# Reworking a Minibinder Interface on an Isomerase

The target is 5-carboxymethyl-2-hydroxymuconate isomerase from a Marinimicrobia bacterium.

Target sequence: MPHVKLEYTENVQWKNPIQDIFSKLQTVLIQHARVKPQNCKSRATELKDFYCTGKSHPGGFIHLEISLLSGRTEEVKTNIGKECSQIIQSFIENIAEIQVSVELRDMDHNGYFTTNQL

Starting binder sequence: QSSAEYVKIAKKLKKIAKKALKIVKKDPAKAKKLATKALNVLFDDVDLMKNKNAKKDIKTALSLLEKVVKQLSGPDKKFMLIMIKTDRKEQ

Computed backbone of the complex, before any changes:
Amino acid sequence: MPHVKLEYTENVQWKNPIQDIFSKLQTVLIQHARVKPQNCKSRATELKDFYCTGKSHPGGFIHLEISLLSGRTEEVKTNIGKECSQIIQSFIENIAEIQVSVELRDMDHNGYFTTNQL
Amino acid sequence: QSSAEYVKIAKKLKKIAKKALKIVKKDPAKAKKLATKALNVLFDDVDLMKNKNAKKDIKTALSLLEKVVKQLSGPDKKFMLIMIKTDRKEQ
Repeated sequence: MPHVKLEYTENVQWKNPIQDIFSKLQTVLIQHARVKPQNCKSRATELKDFYCTGKSHPGGFIHLEISLLSGRTEEVKTNIGKECSQIIQSFIENIAEIQVSVELRDMDHNGYFTTNQL
Repeated sequence: QSSAEYVKIAKKLKKIAKKALKIVKKDPAKAKKLATKALNVLFDDVDLMKNKNAKKDIKTALSLLEKVVKQLSGPDKKFMLIMIKTDRKEQ
């Protein structure tokens, strides 16, 4: 159900293993969106080829995309976005050089299929 | 769902939790499956969680499920405890 996609430029300096980020993001989704843990799928992609004209040199970015089945309120989605942003920022040594974005996306119930049992 | 149906479901969840607790030391994998099934039912139906006539049985089921999950090992244990805590906040 929830798909968590973390993209980051190779110049991000992480304080801790990325697996710890996914664990904390999953906790937010359970608490705020009543996500069942077994339905959460998380992945990360390191970007070696990137272009951004940020306020620092070299500039870098992190983008978190969370796709959820539709039906959560705007308040729930806002709280998820804020808490996930805070979690990501806490994991970055060089935060002053890195721009962080979080996007919540609704998935259509009629367009999502899985082999999950229960 | 009527309140009578929710009371019936809550009693069934309590029985599942009791069974899981009884076997958790002998067969922790089966106990985990039973506890996961019960927690998923509670997570899928917020109206069940909020039903006044089922509330006592659900509280008992959550207490038993917590005892089961605390005896489990592995990465799922943490998240199952978070699910229980989340359900308690809903009540």

Every structure and every binding effect described here is the output of computation; none has been measured.

## F43, F79 and the contacts with R34

The first design combines F43S + F79Y. It seems that this pair, placed in the baseline, is strongly unfavorable to predicted binding. In the starting binder, F43 on helix 2 rests against the target's I30, R34, V35 and K36, while F79 on helix 5 touches the target's S23, Q26, I30 and P37. The model offers no dependable placement for S43 or Y79, so their new contacts cannot be described. A likely factor is that serine is far too small and polar to replace a phenylalanine ring, though the pair does not show how much each substitution contributes. The baseline stays as it was.

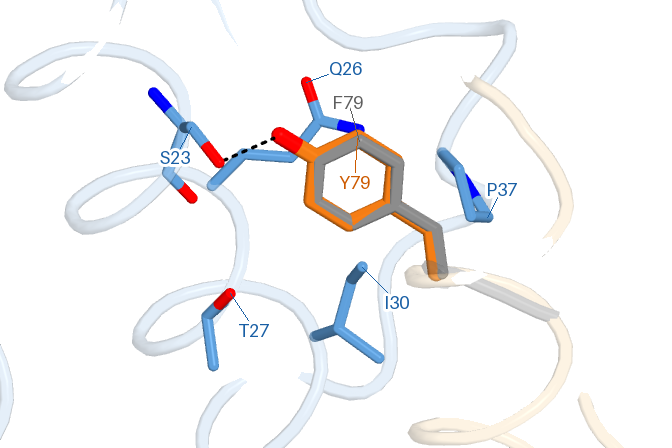
F79Y on the binder, with the old side chain in gray, the new one in orange and the target's S23, Q26, T27, I30 and P37 in blue. Throughout, dashed lines are the polar contacts of just the one model drawn; the description keeps to bonds found in a majority of the models.

The second design carries L42E + F43Y + D87N. Summary line: these three substitutions and predicted binding to the target. Direction: downward, by a large margin. Before the change, the backbone of the binder's L42 hydrogen-bonds to the target's R34, F43 covers the nonpolar patch beside it, and D87 on helix 5 forms a salt bridge with the same R34. The modelled pose of the new design is too uncertain to read contacts from. One plausible contribution is D87N, because asparagine has no charge with which to pair with arginine. The three effects remain entangled, and the starting binder is still the baseline.

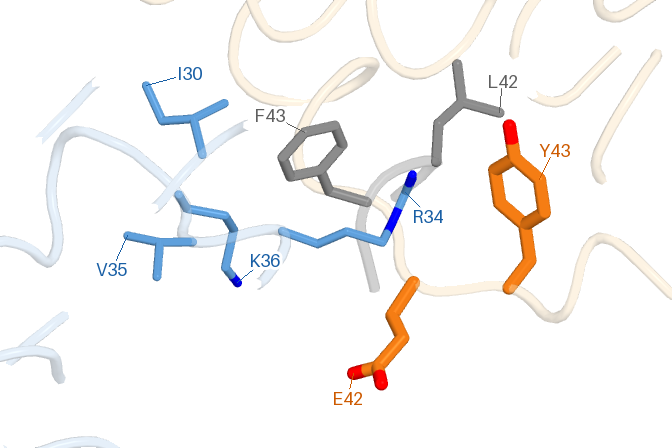
L42E and F43Y laid onto the earlier design's pose, with the target's I30, R34, V35 and K36.

## The P37–Q38 edge and the S23 end

The next design joins T36W + K78Q. The T36W + K78Q double mutation is predicted to boost affinity for the target. T36, on the binder's helix 2, makes only slight contact with the target's Q38; W36 lies against both P37 and Q38. At the other end of the interface, K78 on helix 5 gives up a hydrogen bond to the target's S23, and Q78 makes only marginal contact there. The gain probably owes something to tryptophan's broad aromatic surface, which can cover a proline that threonine does not reach, but no variant tests W36 without Q78. Both substitutions enter the baseline.

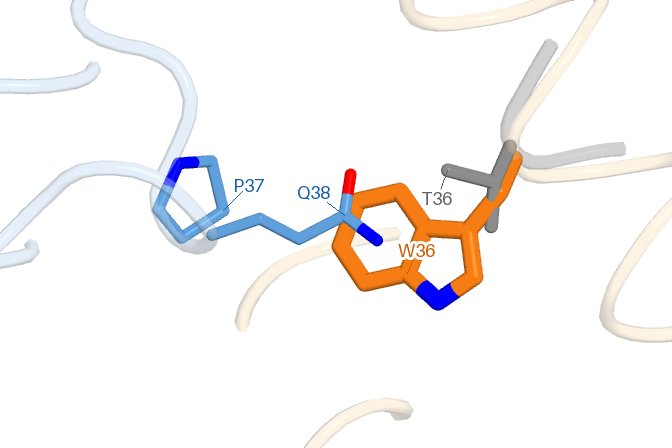
T36W on the binder, with the target's P37 and Q38.

## Helix 2 against I30, R34 and K36

F43Y + E90Y is tried on this new baseline. It seems that the pair is unfavorable to predicted binding, a plain loss rather than a large one. F43 now contacts the target's I30, R34 and V35. Y43 keeps R34 and reaches K36, but loses I30 and V35. On helix 5, E90 only grazes R34, whereas Y90 lies firmly against it. The added contact at position 90 therefore does not rescue the design. Tyrosine's polar hydroxyl may suit the nonpolar I30 and V35 less well than phenylalanine does. The baseline is unchanged.

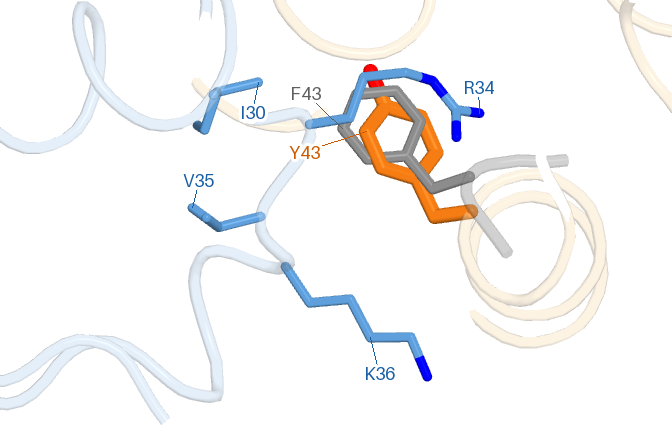
F43Y on the binder, with the target's I30, R34, V35 and K36.

F79I + D87A + E90M comes next. Summary line: the triple substitution and predicted binding to the target. Direction: downward, again by a large margin. In the baseline, F79 touches the target's S23, Q26, I30 and P37, D87 holds its salt bridge with R34, and E90 sits at the margin of R34. The new side chains have no trustworthy modelled positions. All the same, alanine cannot form the salt bridge that aspartate made, which is a reasonable partial explanation. Isoleucine also lacks an aromatic ring, so the loss cannot be assigned to one position. The baseline holds.

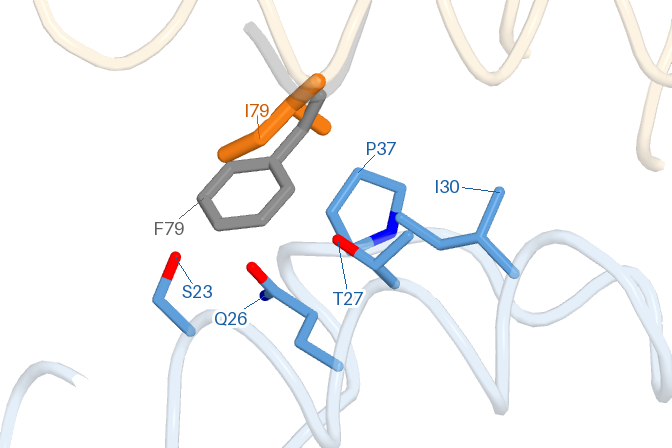
F79I on the binder, with the target's S23, Q26, T27, I30 and P37.

The following design pairs W36T + F43M. The double mutation is predicted to compromise affinity for the target severely. W36T restores the starting residue and removes the tryptophan that lies against the target's P37 and Q38. F43M replaces the ring that meets I30, R34 and V35 with a flexible, nonaromatic chain. Because the model does not settle on a pose, what T36 and M43 touch is unknown. Losing two aromatic surfaces at once is a sensible suspicion, but the design cannot divide the blame. W36 and F43 remain in the baseline.

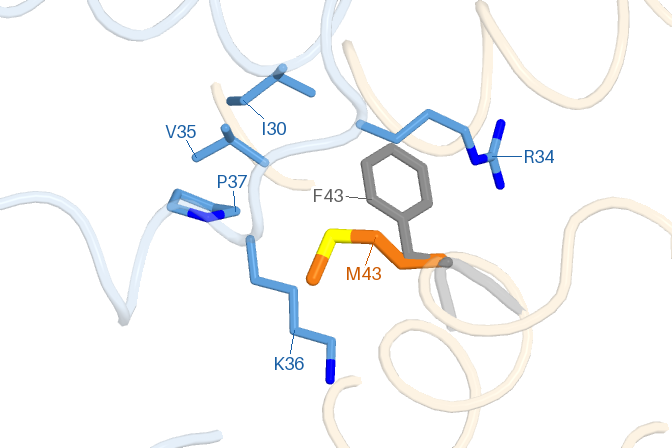
F43M laid onto the earlier design's pose, with the target's I30, R34, V35, K36 and P37.

N40Q + F43H + D44I alters three neighboring positions on helix 2. It seems that this combination is highly unfavorable to predicted binding. N40 touches the target's K36 and hydrogen-bonds to Q38; Q40 keeps only the K36 contact. H43 still meets I30 and R34, its side chain hydrogen-bonds to the backbone of I30, and its own backbone hydrogen-bonds to R34, but V35 is lost. I44 touches K36 without the salt bridge that D44 made. Elsewhere, L42 loses its backbone hydrogen bond to R34, and F79 loses S23. Replacing a negative charge beside a lysine with a nonpolar chain probably hurts, though not necessarily alone. The baseline is kept.

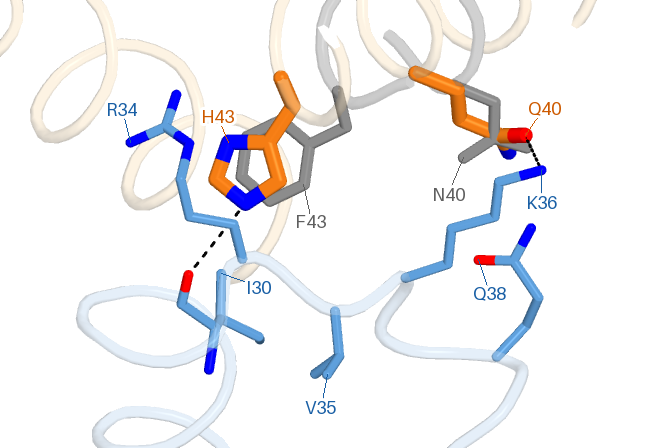
N40Q and F43H on the binder, with the target's I30, R34, V35, K36 and Q38.

The next pair is L42A + F43L. Summary line: the pair and predicted binding to the target. Direction: downward, and the drop is large. In the baseline, L42 contributes a backbone hydrogen bond to the target's R34, and F43 covers I30, R34 and V35. No reliable contacts can be given for A42 or L43. Both replacements are nonpolar, so added polarity is not the explanation; a loss of side-chain bulk at both positions is more plausible. Neither substitution is adopted.

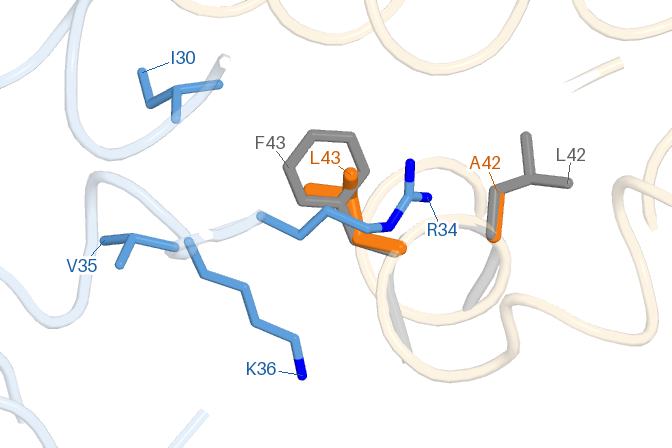
L42A and F43L laid onto the earlier design's pose, with the target's I30, R34, V35 and K36.

## The helix 5 face and its neighbor V46

V46L + F79L involves helix 3 and helix 5. The double mutation is predicted to compromise affinity for the target by a large margin. V46 has only a light contact with the target's R34, which L46 makes more substantial. L79, however, keeps P37 and loses S23, Q26 and I30, while nearby I82 loses Q31. Leucine's smaller, nonaromatic side chain probably fills the space around F79 less completely. The gain at R34 does not offset the overall loss, and the baseline remains.

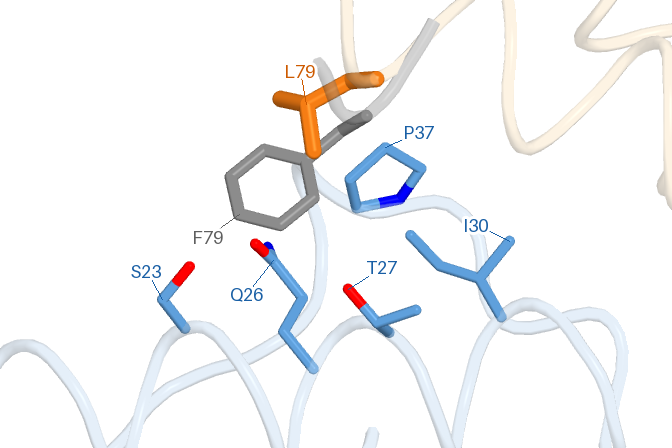
F79L on the binder, with the target's S23, Q26, T27, I30 and P37.

L42M + Q78L + I82T is then placed in the same baseline. It seems that this trio is favorable to predicted binding, a plain improvement. M42 preserves the backbone hydrogen bond to the target's R34. Q78 had only a faint contact with S23, whereas L78 meets T27. T82 keeps T27 and I30 but gives up Q31. F79 also gains T27, and N40 loses its hydrogen bond to Q38. Nonpolar leucine may suit the T27 contact better than glutamine, but the three substitutions were not separated. All three join the baseline.

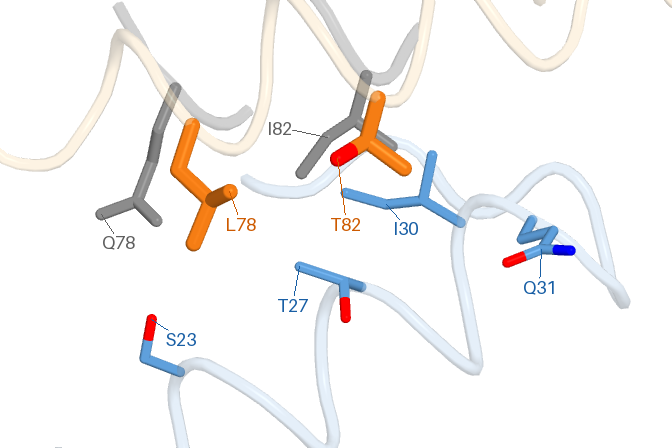
Q78L and I82T on the binder, with the target's S23, T27, I30 and Q31.

V46Q + F79H follows. Summary line: the pair and predicted binding to the target. Direction: downward, a plain loss. Q46 retains V46's contact with the target's R34. H79 keeps S23, Q26, I30 and P37, loses T27, and gains side-chain hydrogen bonds to S23, including its backbone, and to Q26. Elsewhere, N40 regains its bond to Q38, F43 reaches K36, and E90 meets R34. These contacts do not explain the decline. Histidine's greater polarity could carry a cost in a site that also includes I30 and P37. The baseline does not move.

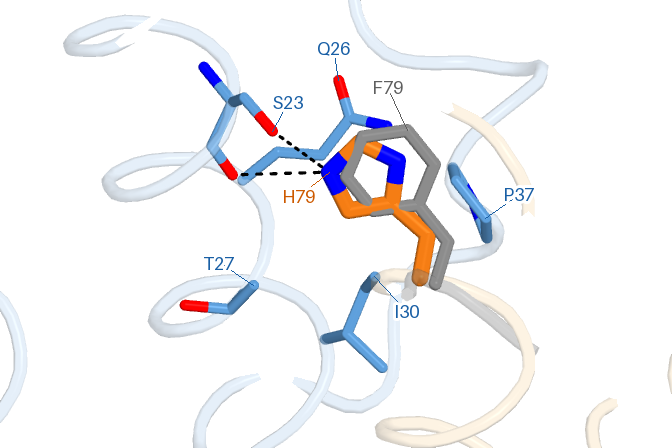
F79H on the binder, with the target's S23, Q26, T27, I30 and P37.

## The K36–Q38 loop and the ends of helix 5

N40Y + E90Q is the next design. The double mutation is predicted to compromise affinity for the target greatly. N40 touches only the target's K36, while Y40 reaches K36, Q38 and L118 and hydrogen-bonds to Q38. Q90, like E90, contacts R34 only faintly. The modelled contacts thus improve while the predicted outcome worsens, and they offer no explanation. Removing E90's negative charge near R34 is one possible cost. N40 and E90 stay.

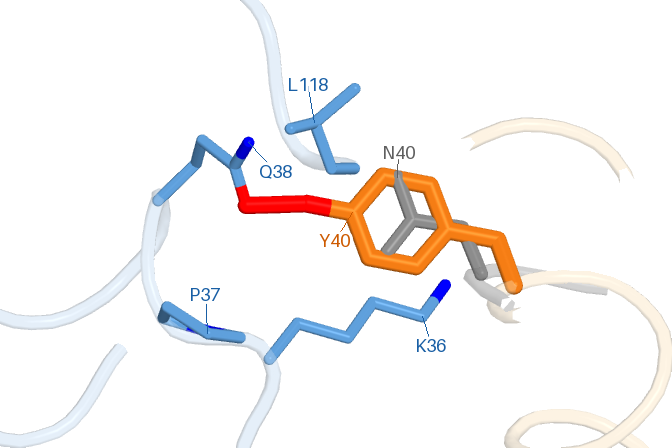
N40Y on the binder, with the target's K36, P37, Q38 and L118.

L78F + M83I + K89M changes three places along helix 5. It seems that the set is strongly unfavorable to predicted binding. In the baseline, L78 touches the target's T27, M83 touches I30 and P37, and K89 has no steady target contact. The new pose is unresolved, so contacts cannot identify the cause. Phenylalanine may be too bulky beside T27, but the other two substitutions could matter as much. The baseline is retained.

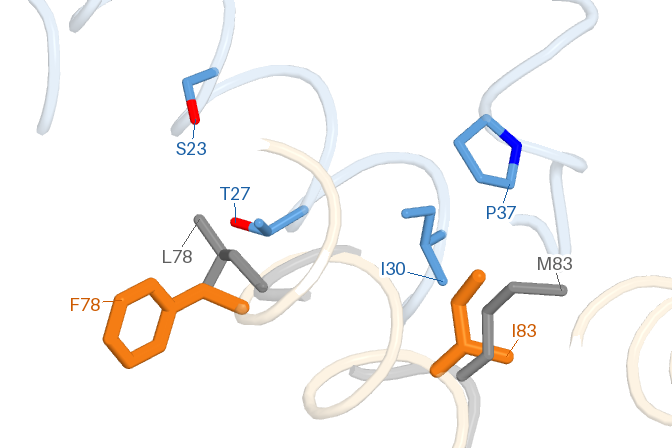
L78F and M83I laid onto the earlier design's pose, with the target's S23, T27, I30 and P37.

N40Q + D87Y + E90R follows. Summary line: the trio and predicted binding to the target. Direction: downward, by a large margin. N40 contacts the target's K36, D87 forms a salt bridge with R34, and E90 lies at R34's edge. The replacements cannot be placed with confidence. Charge gives the simplest inference: two negative side chains near an arginine disappear, and one becomes positive. The baseline is unaltered.

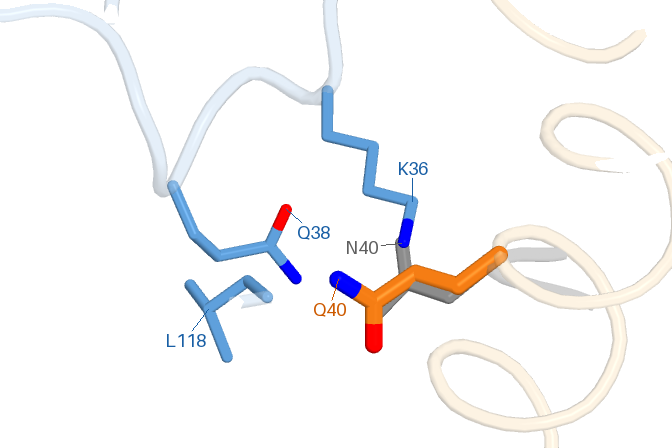
N40Q laid onto the earlier design's pose, with the target's K36, Q38 and L118.

## F43, D44 and the D87 salt bridge

F43L + D44E + F79H is tried next. The triple mutation is predicted to compromise affinity for the target heavily. F43 covers the target's I30, R34 and V35, D44 pairs with K36, and F79 spans S23, Q26, T27, I30 and P37. The model leaves the new contacts undetermined. Since glutamate keeps aspartate's charge, the loss of two phenylalanines is the more natural suspect, although glutamate's extra length may also matter. The baseline stands.

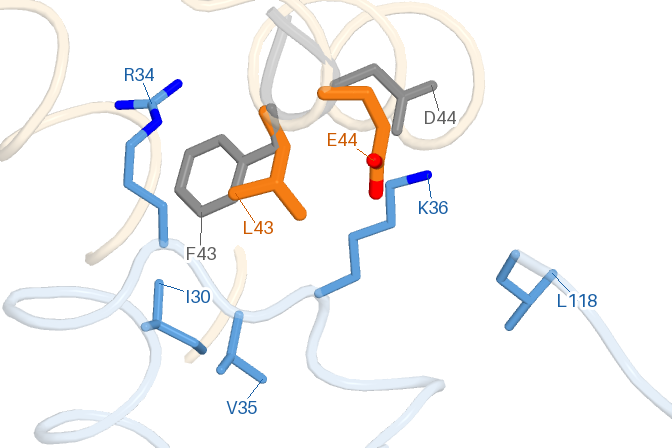
F43L and D44E laid onto the earlier design's pose, with the target's I30, R34, V35, K36 and L118.

T86V + D87M returns to helix 5. It seems that this pair is very unfavorable to predicted binding. V86 keeps T86's contact with the target's Q31, but M87 only skims R34, where D87 had a salt bridge. E90 forms a salt bridge with R34 instead, F43 gains a backbone hydrogen bond to R34, and D44 gains further contact with K36. Meanwhile M42 loses its backbone hydrogen bond to R34, and T82 loses T27. The loss of D87's charge probably contributes, and E90's new salt bridge does not make up for the overall decline. The baseline is not replaced.

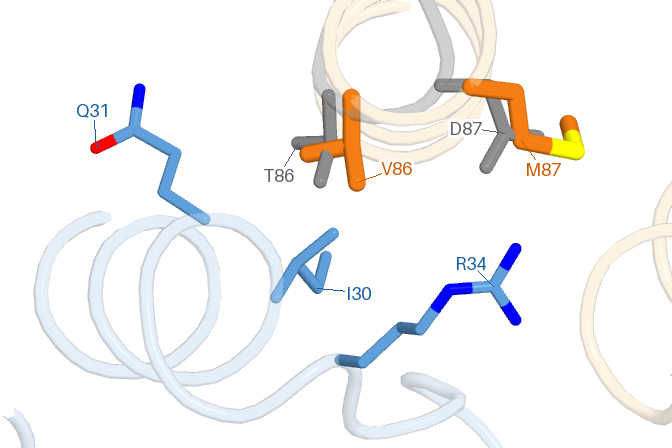
T86V and D87M on the binder, with the target's I30, Q31 and R34.

## What this target wants from a binder

The best design overall is the baseline set by L42M + Q78L + I82T. Relative to the starting binder it carries T36W, L42M, K78L and I82T, and it is predicted to bind better.

Final binder sequence: QSSAEYVKIAKKLKKIAKKALKIVKKDPAKAKKLAWKALNVMFDDVDLMKNKNAKKDIKTALSLLEKVVKQLSGPDKLFMLTMIKTDRKEQ

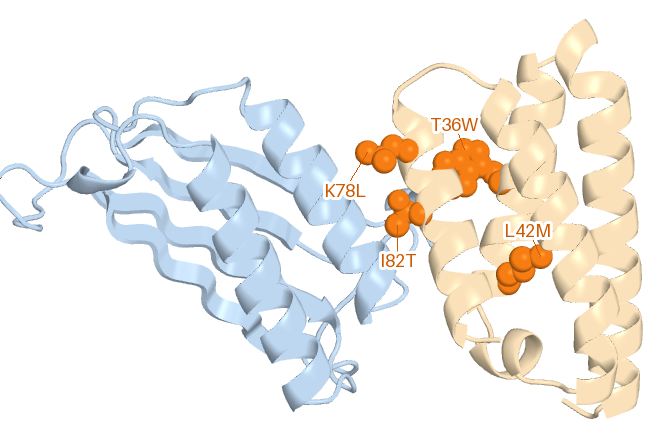
The whole final complex, with the target in pale blue, the binder in pale orange and the side chains that differ from the start as orange spheres.

The predictions favor large, nonpolar aromatic side chains at binder positions 43 and 79. F43 serves the target's I30, R34 and V35; F79 serves S23, Q26, T27, I30 and P37. Every replacement tried at either position belongs to a design that fares worse, including tyrosine and histidine, which keep a ring but add polarity. Other substitutions always came along, so the cost of each is uncertain.

Near the target's P37 and Q38, the predictions favor tryptophan at position 36. Leucine at 78, beside T27, and threonine at 82, beside T27 and I30, also belong to the best design, as does methionine at 42, which keeps the backbone hydrogen bond to R34. Their separate contributions are unknown.

The basic residues call for acidic partners: D87 for R34 and D44 for K36. Designs that remove D87's charge all decline sharply, always with other changes present. At position 44, even glutamate appears in a losing design, so aspartate is the safer choice. Keeping N40 and E90 is also favored, though less clearly explained.

What to avoid is shrinking or adding polarity to the two phenylalanines, neutralizing the acids that face R34 and K36, and trusting added contacts by themselves. H79 and Y40 both gain hydrogen bonds in designs that are nevertheless predicted to bind less well.